User: The target is an AraC family transcriptional regulator from the Terrabacteria group.

Target sequence: MIVYMNEHFRDPNLTIAKIAESSGYSLSHFSKAFKLYMGHSPISHLNRLRLSEARYLLHTTHLPFKEIALQCGFKNISTFTESFKQSIGILPKDYRKKYQTALVN

Starting minibinder: SPAERRALLMAQVIIAYMRVRESGKLPSPEDREALRRYVELYEESPDFGLDPERAERFARFARRVLSQ

Backbone model:
Amino acid sequence: MIVYMNEHFRDPNLTIAKIAESSGYSLSHFSKAFKLYMGHSPISHLNRLRLSEARYLLHTTHLPFKEIALQCGFKNISTFTESFKQSIGILPKDYRKKYQTALVN
Amino acid sequence: SPAERRALLMAQVIIAYMRVRESGKLPSPEDREALRRYVELYEESPDFGLDPERAERFARFARRVLSQ
């Protein structure tokens, strides 16, 4: 039991694979179907959701970029910044400056 | 994380969709629950941060199946 649990450390890609296999589909078959219906891979979808949450936090809070990265599930600020710029087209700091909701107080 | 939970739910929804399409039968209780939860979350927060047309398409599918 304990050895089994230590070998199943959390990895979203491994968790998705386990769900697919326990449901009767190979990871390969599931990933192809997921991409067909969603337009991108399961991991790419997770990252898109992480960036959607990040845009919300950038838009509505003054949280430090490091905290936003951690709350959204990124490993570190460098990975977050890179992924954000690649997907959104601008840096998180520039996004916040451009789209930050005006604050009253 | 909320993003991780939504991604896992989408994986379950895609599996349910595949099984209903391939079998032509009503969904199992597990698959029905995944579809129900997807609709619930989608109606509360329709922005999944990605392709809105696809998200709505799965919501329509899920609603149709759940009404049967």

Model: Every structure and binding outcome here comes from prediction, and none from measurement.

User: The first mutant has binder substitutions Ala7→Arg and Phe48→Tyr. Ala7, in helix 1, rests on target Leu46, and loop residue Phe48 grazes target Leu49. Is it expected to lose grip?

Model: Yes, its predicted grip loosens, and no reliable pose emerges. A charged arginine may sit poorly against leucine, though neither substitution is tested alone.

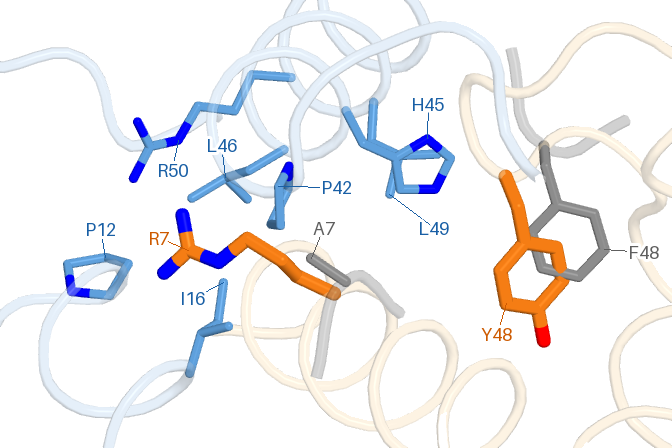
Ala7→Arg and Phe48→Tyr overlaid on the earlier pose near target Leu46 and Leu49, with old side chains gray, new ones orange and target residues blue. Here and below, any dashes link polar atoms that lie close in one sampled model; a bond that most other predictions lack is treated as absent in the text.

User: Would Leu50→Phe, Asp51→Ser and Arg54→Glu make predicted binding worse or better? In the loop, Leu50 touches target His45 and Asp51 has no steady partner. Arg54, in helix 3, hydrogen-bonds to the backbone of target Tyr37 and Met38.

Model: Worse, in the model, with placement uncertain. Glutamate may be repelled by the backbone oxygens that arginine binds.

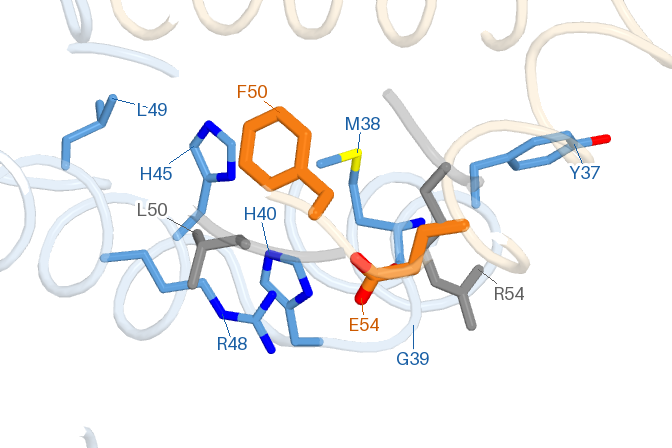
Arg54→Glu and Leu50→Phe near target Tyr37, Met38 and His45.

User: What follows from Met18→Tyr with Arg54→Lys? Met18, in helix 1, contacts target Tyr25, His29 and Ala33, while Arg54 makes those backbone bonds.

Model: Decline, as predicted. The pose is unresolved, but a rigid ring may fit less easily than flexible methionine.

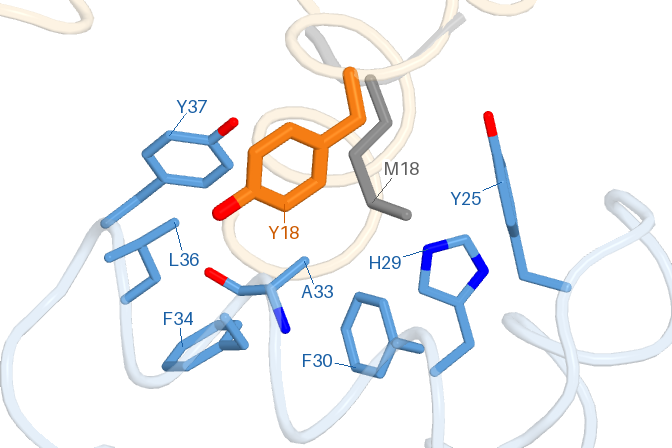
Met18→Tyr overlaid on the earlier pose near target Tyr25, His29 and Ala33.

User: Is it predicted to bind better or worse after Glu4→Leu and Leu50→Met? Glu4, early in helix 1, brushes target Pro12 and Leu46, and Leu50 meets target His45.

Model: Better, by prediction, making this the current lead. Leu4 settles against target Leu46 and Met50 against target Met38. Either nonpolar contact could explain the gain.

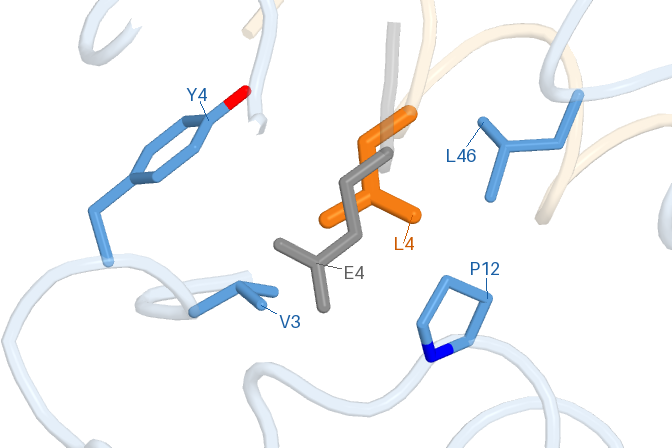
Glu4→Leu near target Pro12 and Leu46.

User: How does Ala11→Asp with Met50→Val compare with the current lead? Ala11, in helix 1, lies against target Ile19 and Phe30, and Met50 against target Met38.

Model: It probably falls far short, with no dependable predicted pose. Burying a charge against nonpolar residues is costly, and valine has less reach than methionine.

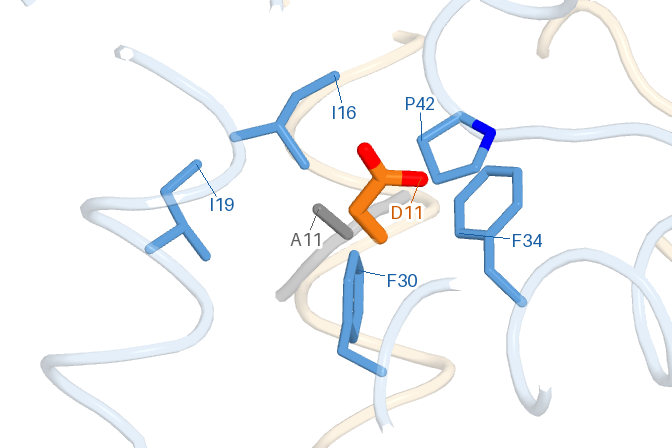
Ala11→Asp overlaid on the earlier pose near target Ile19 and Phe30.

User: Are Leu4→Glu, Ala7→Lys and Leu8→Ile expected to cost it grip? Leu4 and Ala7 share target Leu46, and neighbouring Leu8 contacts target Thr15 and Ile19.

Model: Yes, the modelled grip loosens sharply and the pose becomes doubtful. Two charges beside target Leu46 are plausible culprits.

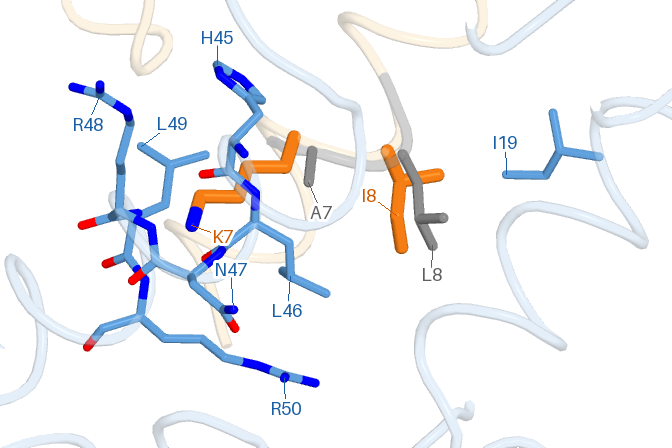
Ala7→Lys and Leu8→Ile overlaid on the earlier pose near target Ile19 and Leu46.

User: Is Leu8→Val with Arg19→Ile worse or better? Leu8 touches target Thr15 and Ile19. Binder Arg19, in helix 1, hydrogen-bonds to the backbone of target Ser23 and leans on target Tyr25.

Model: Worse, the prediction says, without a settled pose. Valine may be too short at position 8, and the cost of replacing arginine is unclear.

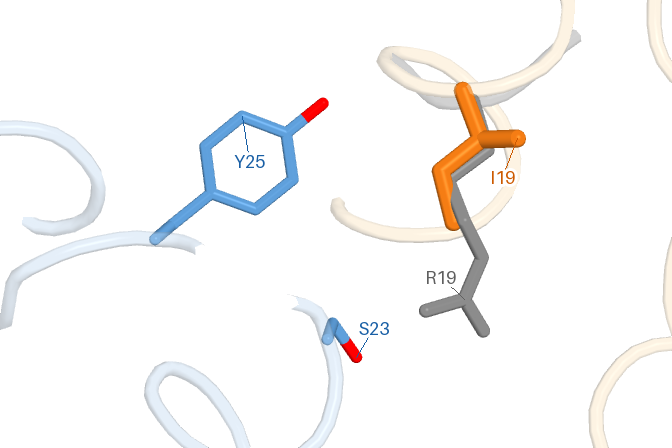
Arg19→Ile near target Ser23 and Tyr25.

User: What is the verdict on Ala3→Glu, Tyr17→Glu and Asp47→Leu? In helix 1, Ala3 meets target Leu49 and Arg50, and Tyr17 meets target Tyr37. Loop residue Asp47 skims target Ser52.

Model: Decline, predicted to be steep. No clear pose forms, perhaps because glutamate cannot replace the contact between two tyrosine rings.

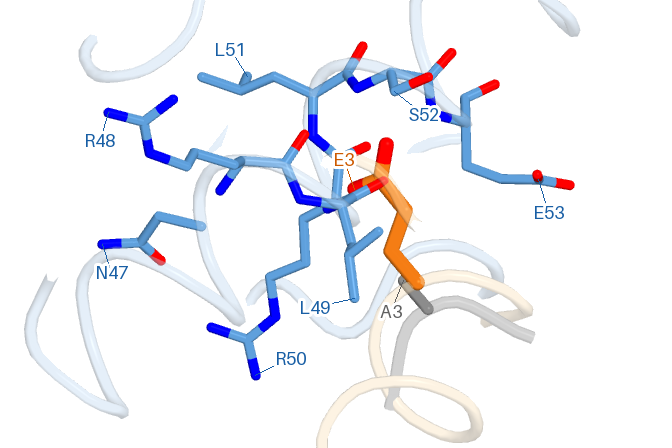
Ala3→Glu overlaid on the earlier pose near target Leu49 and Arg50.

User: Would computed binding be better or worse with Tyr17→Ala and Met18→Phe? Tyr17 touches target Tyr37, and Met18 touches target Tyr25, His29 and Ala33.

Model: Much worse, going by the model, which cannot place it reliably. Removing a ring at 17 or adding one at 18 could be responsible, echoing earlier losses at both positions.

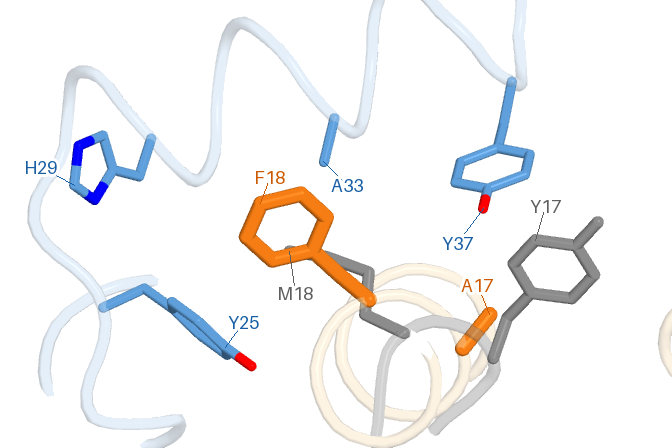
Met18→Phe and Tyr17→Ala near target Tyr25, His29, Ala33 and Tyr37.

User: How do Ala3→Met, Arg6→Gln and Ile15→Ser, all in helix 1, compare with the current lead? Ala3 contacts target Leu49 and Arg50, Arg6 grazes that leucine, and Ile15 covers target Ile19, Ser23 and Phe30.

Model: The mutant is expected to underperform badly, and its pose is uncertain. Small, polar serine probably leaves the patch under Ile15 uncovered.

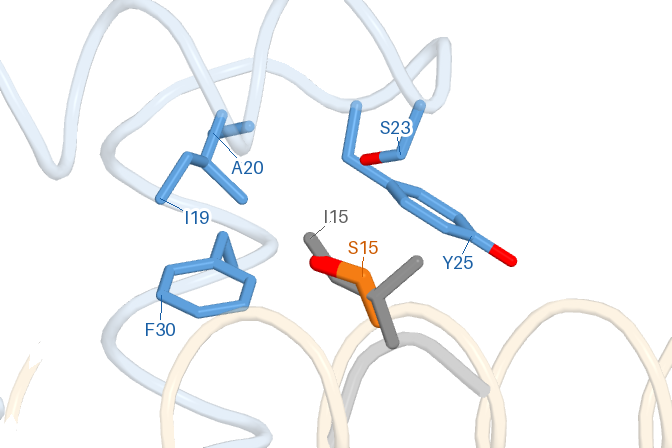
Ile15→Ser near target Ile19, Ser23 and Phe30.

User: Is a mutant with Ala11→Pro and Tyr17→Pro predicted to lose grip? Ala11 faces target Ile19 and Phe30, and Tyr17 faces target Tyr37.

Model: Yes, heavily, by prediction, leaving no trustworthy pose. Proline lacks the backbone NH a helix needs, so two probably distort the main binding helix.

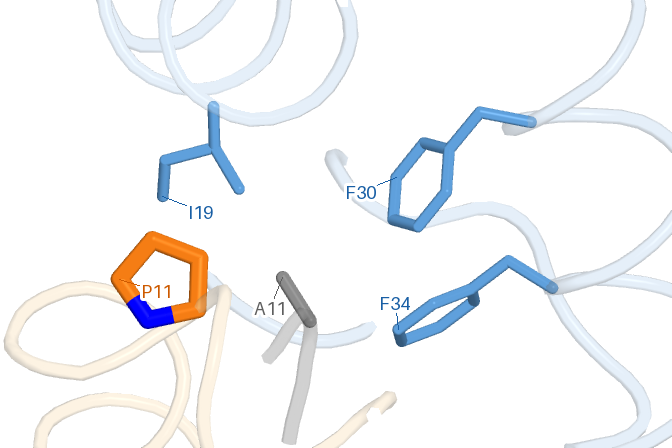
Ala11→Pro overlaid on the earlier pose near target Ile19, Phe30 and Phe34.

User: Would Leu4→Phe and Ile15→Leu make it worse or better? Leu4 rests on target Leu46, and Ile15 on target Ile19, Ser23 and Phe30.

Model: Worse, as computed, with no firm placement. Both stay nonpolar, so shape may matter at one or both sites.

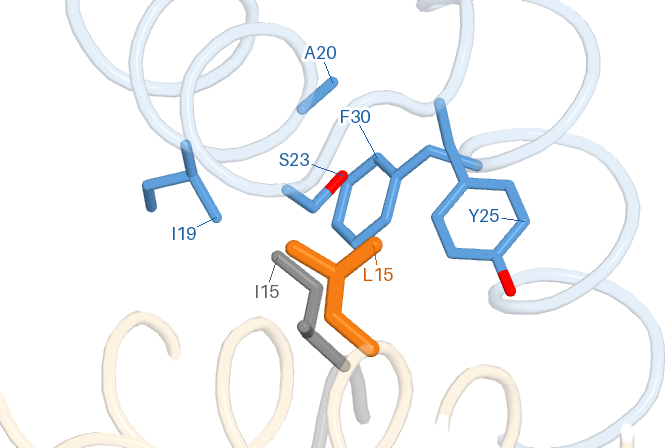
Ile15→Leu near target Ile19, Ser23 and Phe30.

User: What comes of Leu8→Ile with Ala11→Ser? Leu8 contacts target Thr15 and Ile19, and Ala11 contacts target Ile19 and Phe30.

Model: Improvement, in the model, so this becomes the current lead. Both residues keep their partners, while Met18 loses target His29, so the contacts don't explain the gain. Ile8 also appeared in a much weaker mutant, which suggests that loss came from its charged companions.

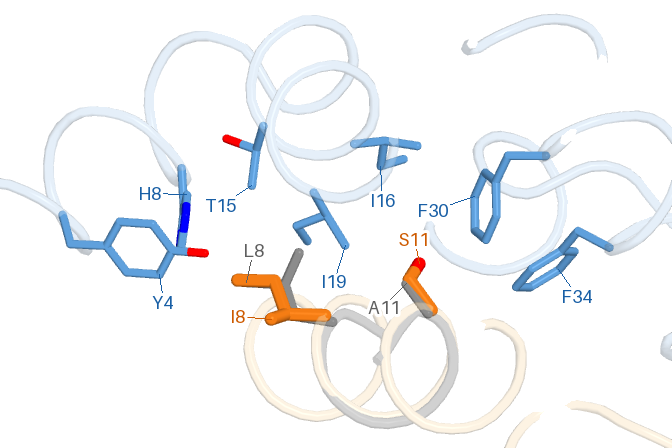
Leu8→Ile and Ala11→Ser near target Thr15, Ile19 and Phe30.

User: Is it expected to bind better or worse after Pro2→Met and Leu4→Arg? Pro2, at the start of helix 1, touches target Glu53, and Leu4 touches target Leu46.

Model: Far worse, the model suggests, and the pose is unreliable. A charge beside target Leu46 may again be unfavorable.

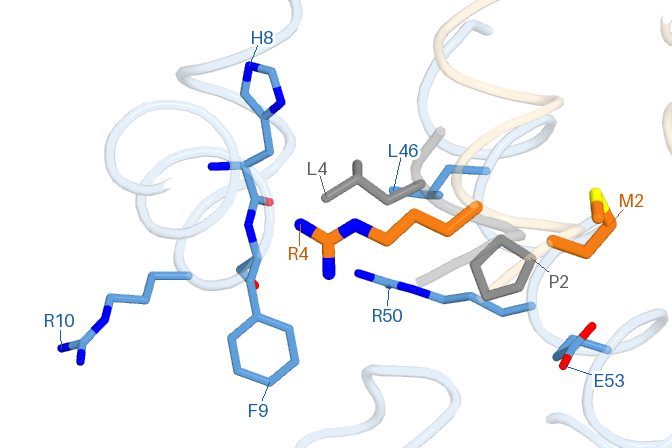
Leu4→Arg and Pro2→Met overlaid on the earlier pose near target Leu46 and Glu53.

User: How does Leu4→Ala with Arg19→Tyr compare? Leu4 meets target Leu46, while Arg19 bonds to the backbone of target Ser23 and touches target Tyr25.

Model: It probably matches the current lead in predicted binding, and is not kept. Ala4 contacts target Pro12, and Tyr19 only brushes target Tyr25. Binder Ser11, Gln12 and Ile15 gain target Ile16, Ile19 and Ala20 respectively, while Ile8 loses target Ile19. This repacking may offset the lost hydrogen bond.

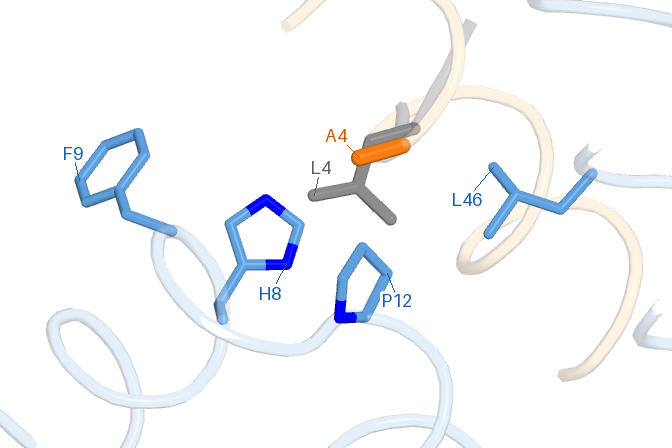
Leu4→Ala near target Pro12 and Leu46.

User: Would Ile8→Ala, Met10→Gly and Ser11→Ala loosen its modelled grip? In helix 1, Ile8 touches target Thr15 and Ile19, Met10 target Met38 and His45, and Ser11 target Ile19 and Phe30.

Model: Yes, the expected grip is much looser, with no convincing pose. Alanine at 11 served earlier leads, so lost bulk at 8 and 10, or glycine destabilizing the helix, seems likelier.

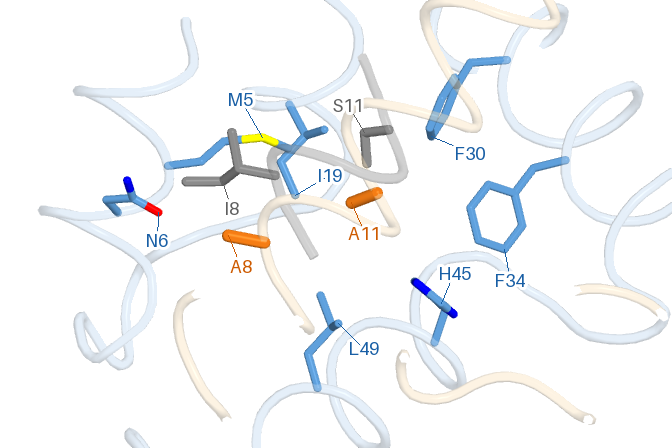
Ser11→Ala and Ile8→Ala near target Ile19 and Phe30.

User: Is Glu22→Ile with Arg54→Tyr worse or better? Glu22, late in helix 1, hydrogen-bonds to target Tyr25. Arg54 bonds to the backbone of target Tyr37 and lies against target Met38.

Model: Far worse, by prediction, with placement in doubt. Isoleucine cannot make Glu22's hydrogen bond, and a ring may crowd position 54.

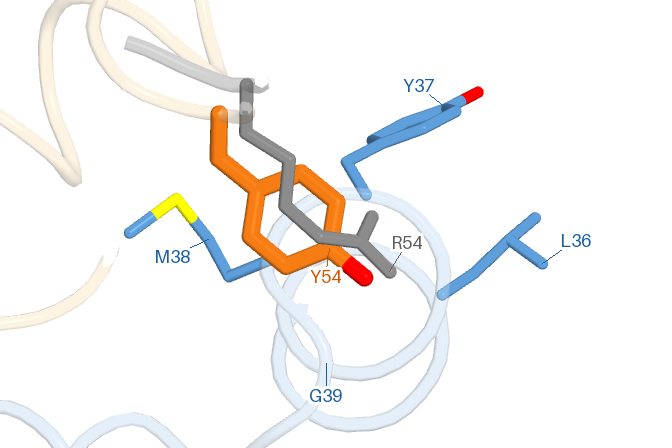
Arg54→Tyr overlaid on the earlier pose near target Tyr37 and Met38.

User: What verdict describes Pro2→Thr, Ala7→Leu and Arg54→Ile? Pro2 touches target Glu53, Ala7 target Leu46, and Arg54 target Tyr37 and Met38.

Model: Improvement, predicted to be large, and this is now the current lead. Leu7 reaches target Ile16, Phe34, Pro42, His45 and Leu46. Thr2 only skims target Glu53, and Ile54 rests on target Met38 without the backbone bond. Glu22 switches its hydrogen bond from target Tyr25 to Tyr37, and Met18 regains target His29. Leu4 loses target Leu46, and Arg19 loses target Tyr25.

Leucine plausibly fills a largely nonpolar pocket that alanine left open and that charged residues suit poorly, though no mutant isolates it.

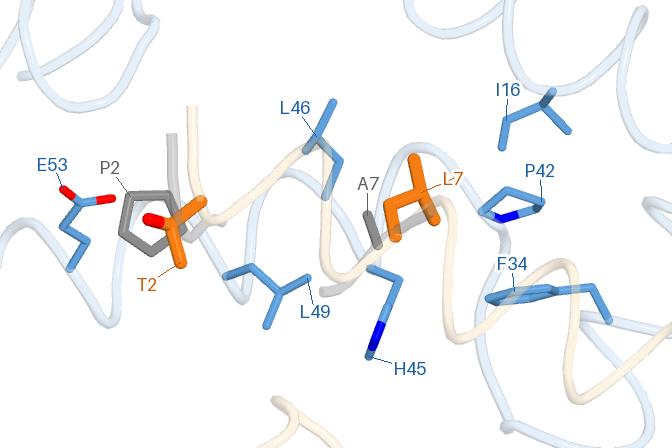
Ala7→Leu and Pro2→Thr near target Ile16, Phe34, Pro42, His45, Leu46 and Glu53.

User: Is it predicted to bind better or worse after Ile8→Trp, Met50→Val and Phe58→Ile? Ile8 contacts target Thr15 and Ile19, Met50 target Met38 and His45, and Phe58, in helix 3, target Tyr37.

Model: Much worse, as modelled. Trp8 adds target Phe9, Val50 trades target His45 for His40, and Ile58 leaves target Tyr37, just grazing target Met38. Leu4 and Ile15 gain target Leu46 and Tyr25 respectively, but Met18 loses target His29 and Phe30, and Glu22 loses its hydrogen bond. The weakened hold on target Tyr37 may outweigh the additions.

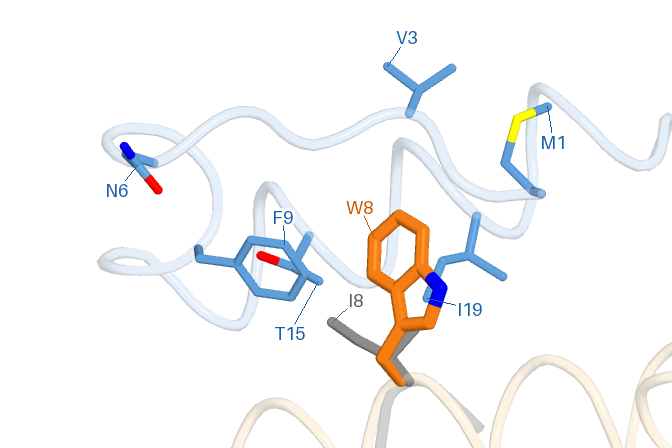
Ile8→Trp near target Phe9, Thr15 and Ile19.

User: Which design comes out best, and what does this target want?

Model: The best carries Pro2→Thr, Glu4→Leu, Ala7→Leu, Leu8→Ile, Ala11→Ser, Leu50→Met and Arg54→Ile. It is predicted to bind far better than the start, with a confidently modelled interface.

Final sequence: STALRRLILMSQVIIAYMRVRESGKLPSPEDREALRRYVELYEESPDFGMDPEIAERFARFARRVLSQ

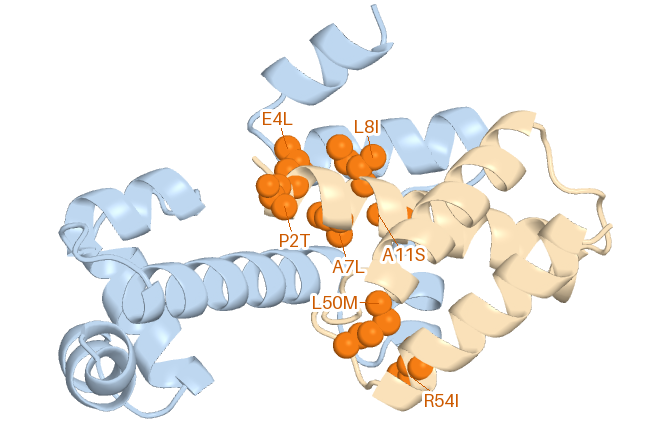
The final complex, with the target pale blue, the binder pale orange and side chains that differ from the start as orange spheres.

The predictions favor a mostly nonpolar face on binder helix 1. They prefer leucine at 7 in the pocket by target Phe34 and Leu46, a medium-sized aliphatic residue at 8 against target Thr15 and Ile19, and a small, uncharged one at 11 against target Phe30. Met10 and Ile14 cover target Phe34 and Met38, although Ile14 is never varied. Ile15 and flexible Met18 extend the surface around target Phe30.

Target Tyr37 is best met by the binder's aromatic Tyr17 and Phe58 and a hydrogen bond from Glu22, and target Met38 by Met50 and Ile54. The backbone bonds from Arg19 and Arg54 appear dispensable.

The predictions disfavor new charges at binder positions 4, 7 and 11, proline or glycine within helix 1, rings at 18, and smaller side chains at 8, 15, 17 and 50. Since every mutant combines substitutions, each single-position preference remains an inference.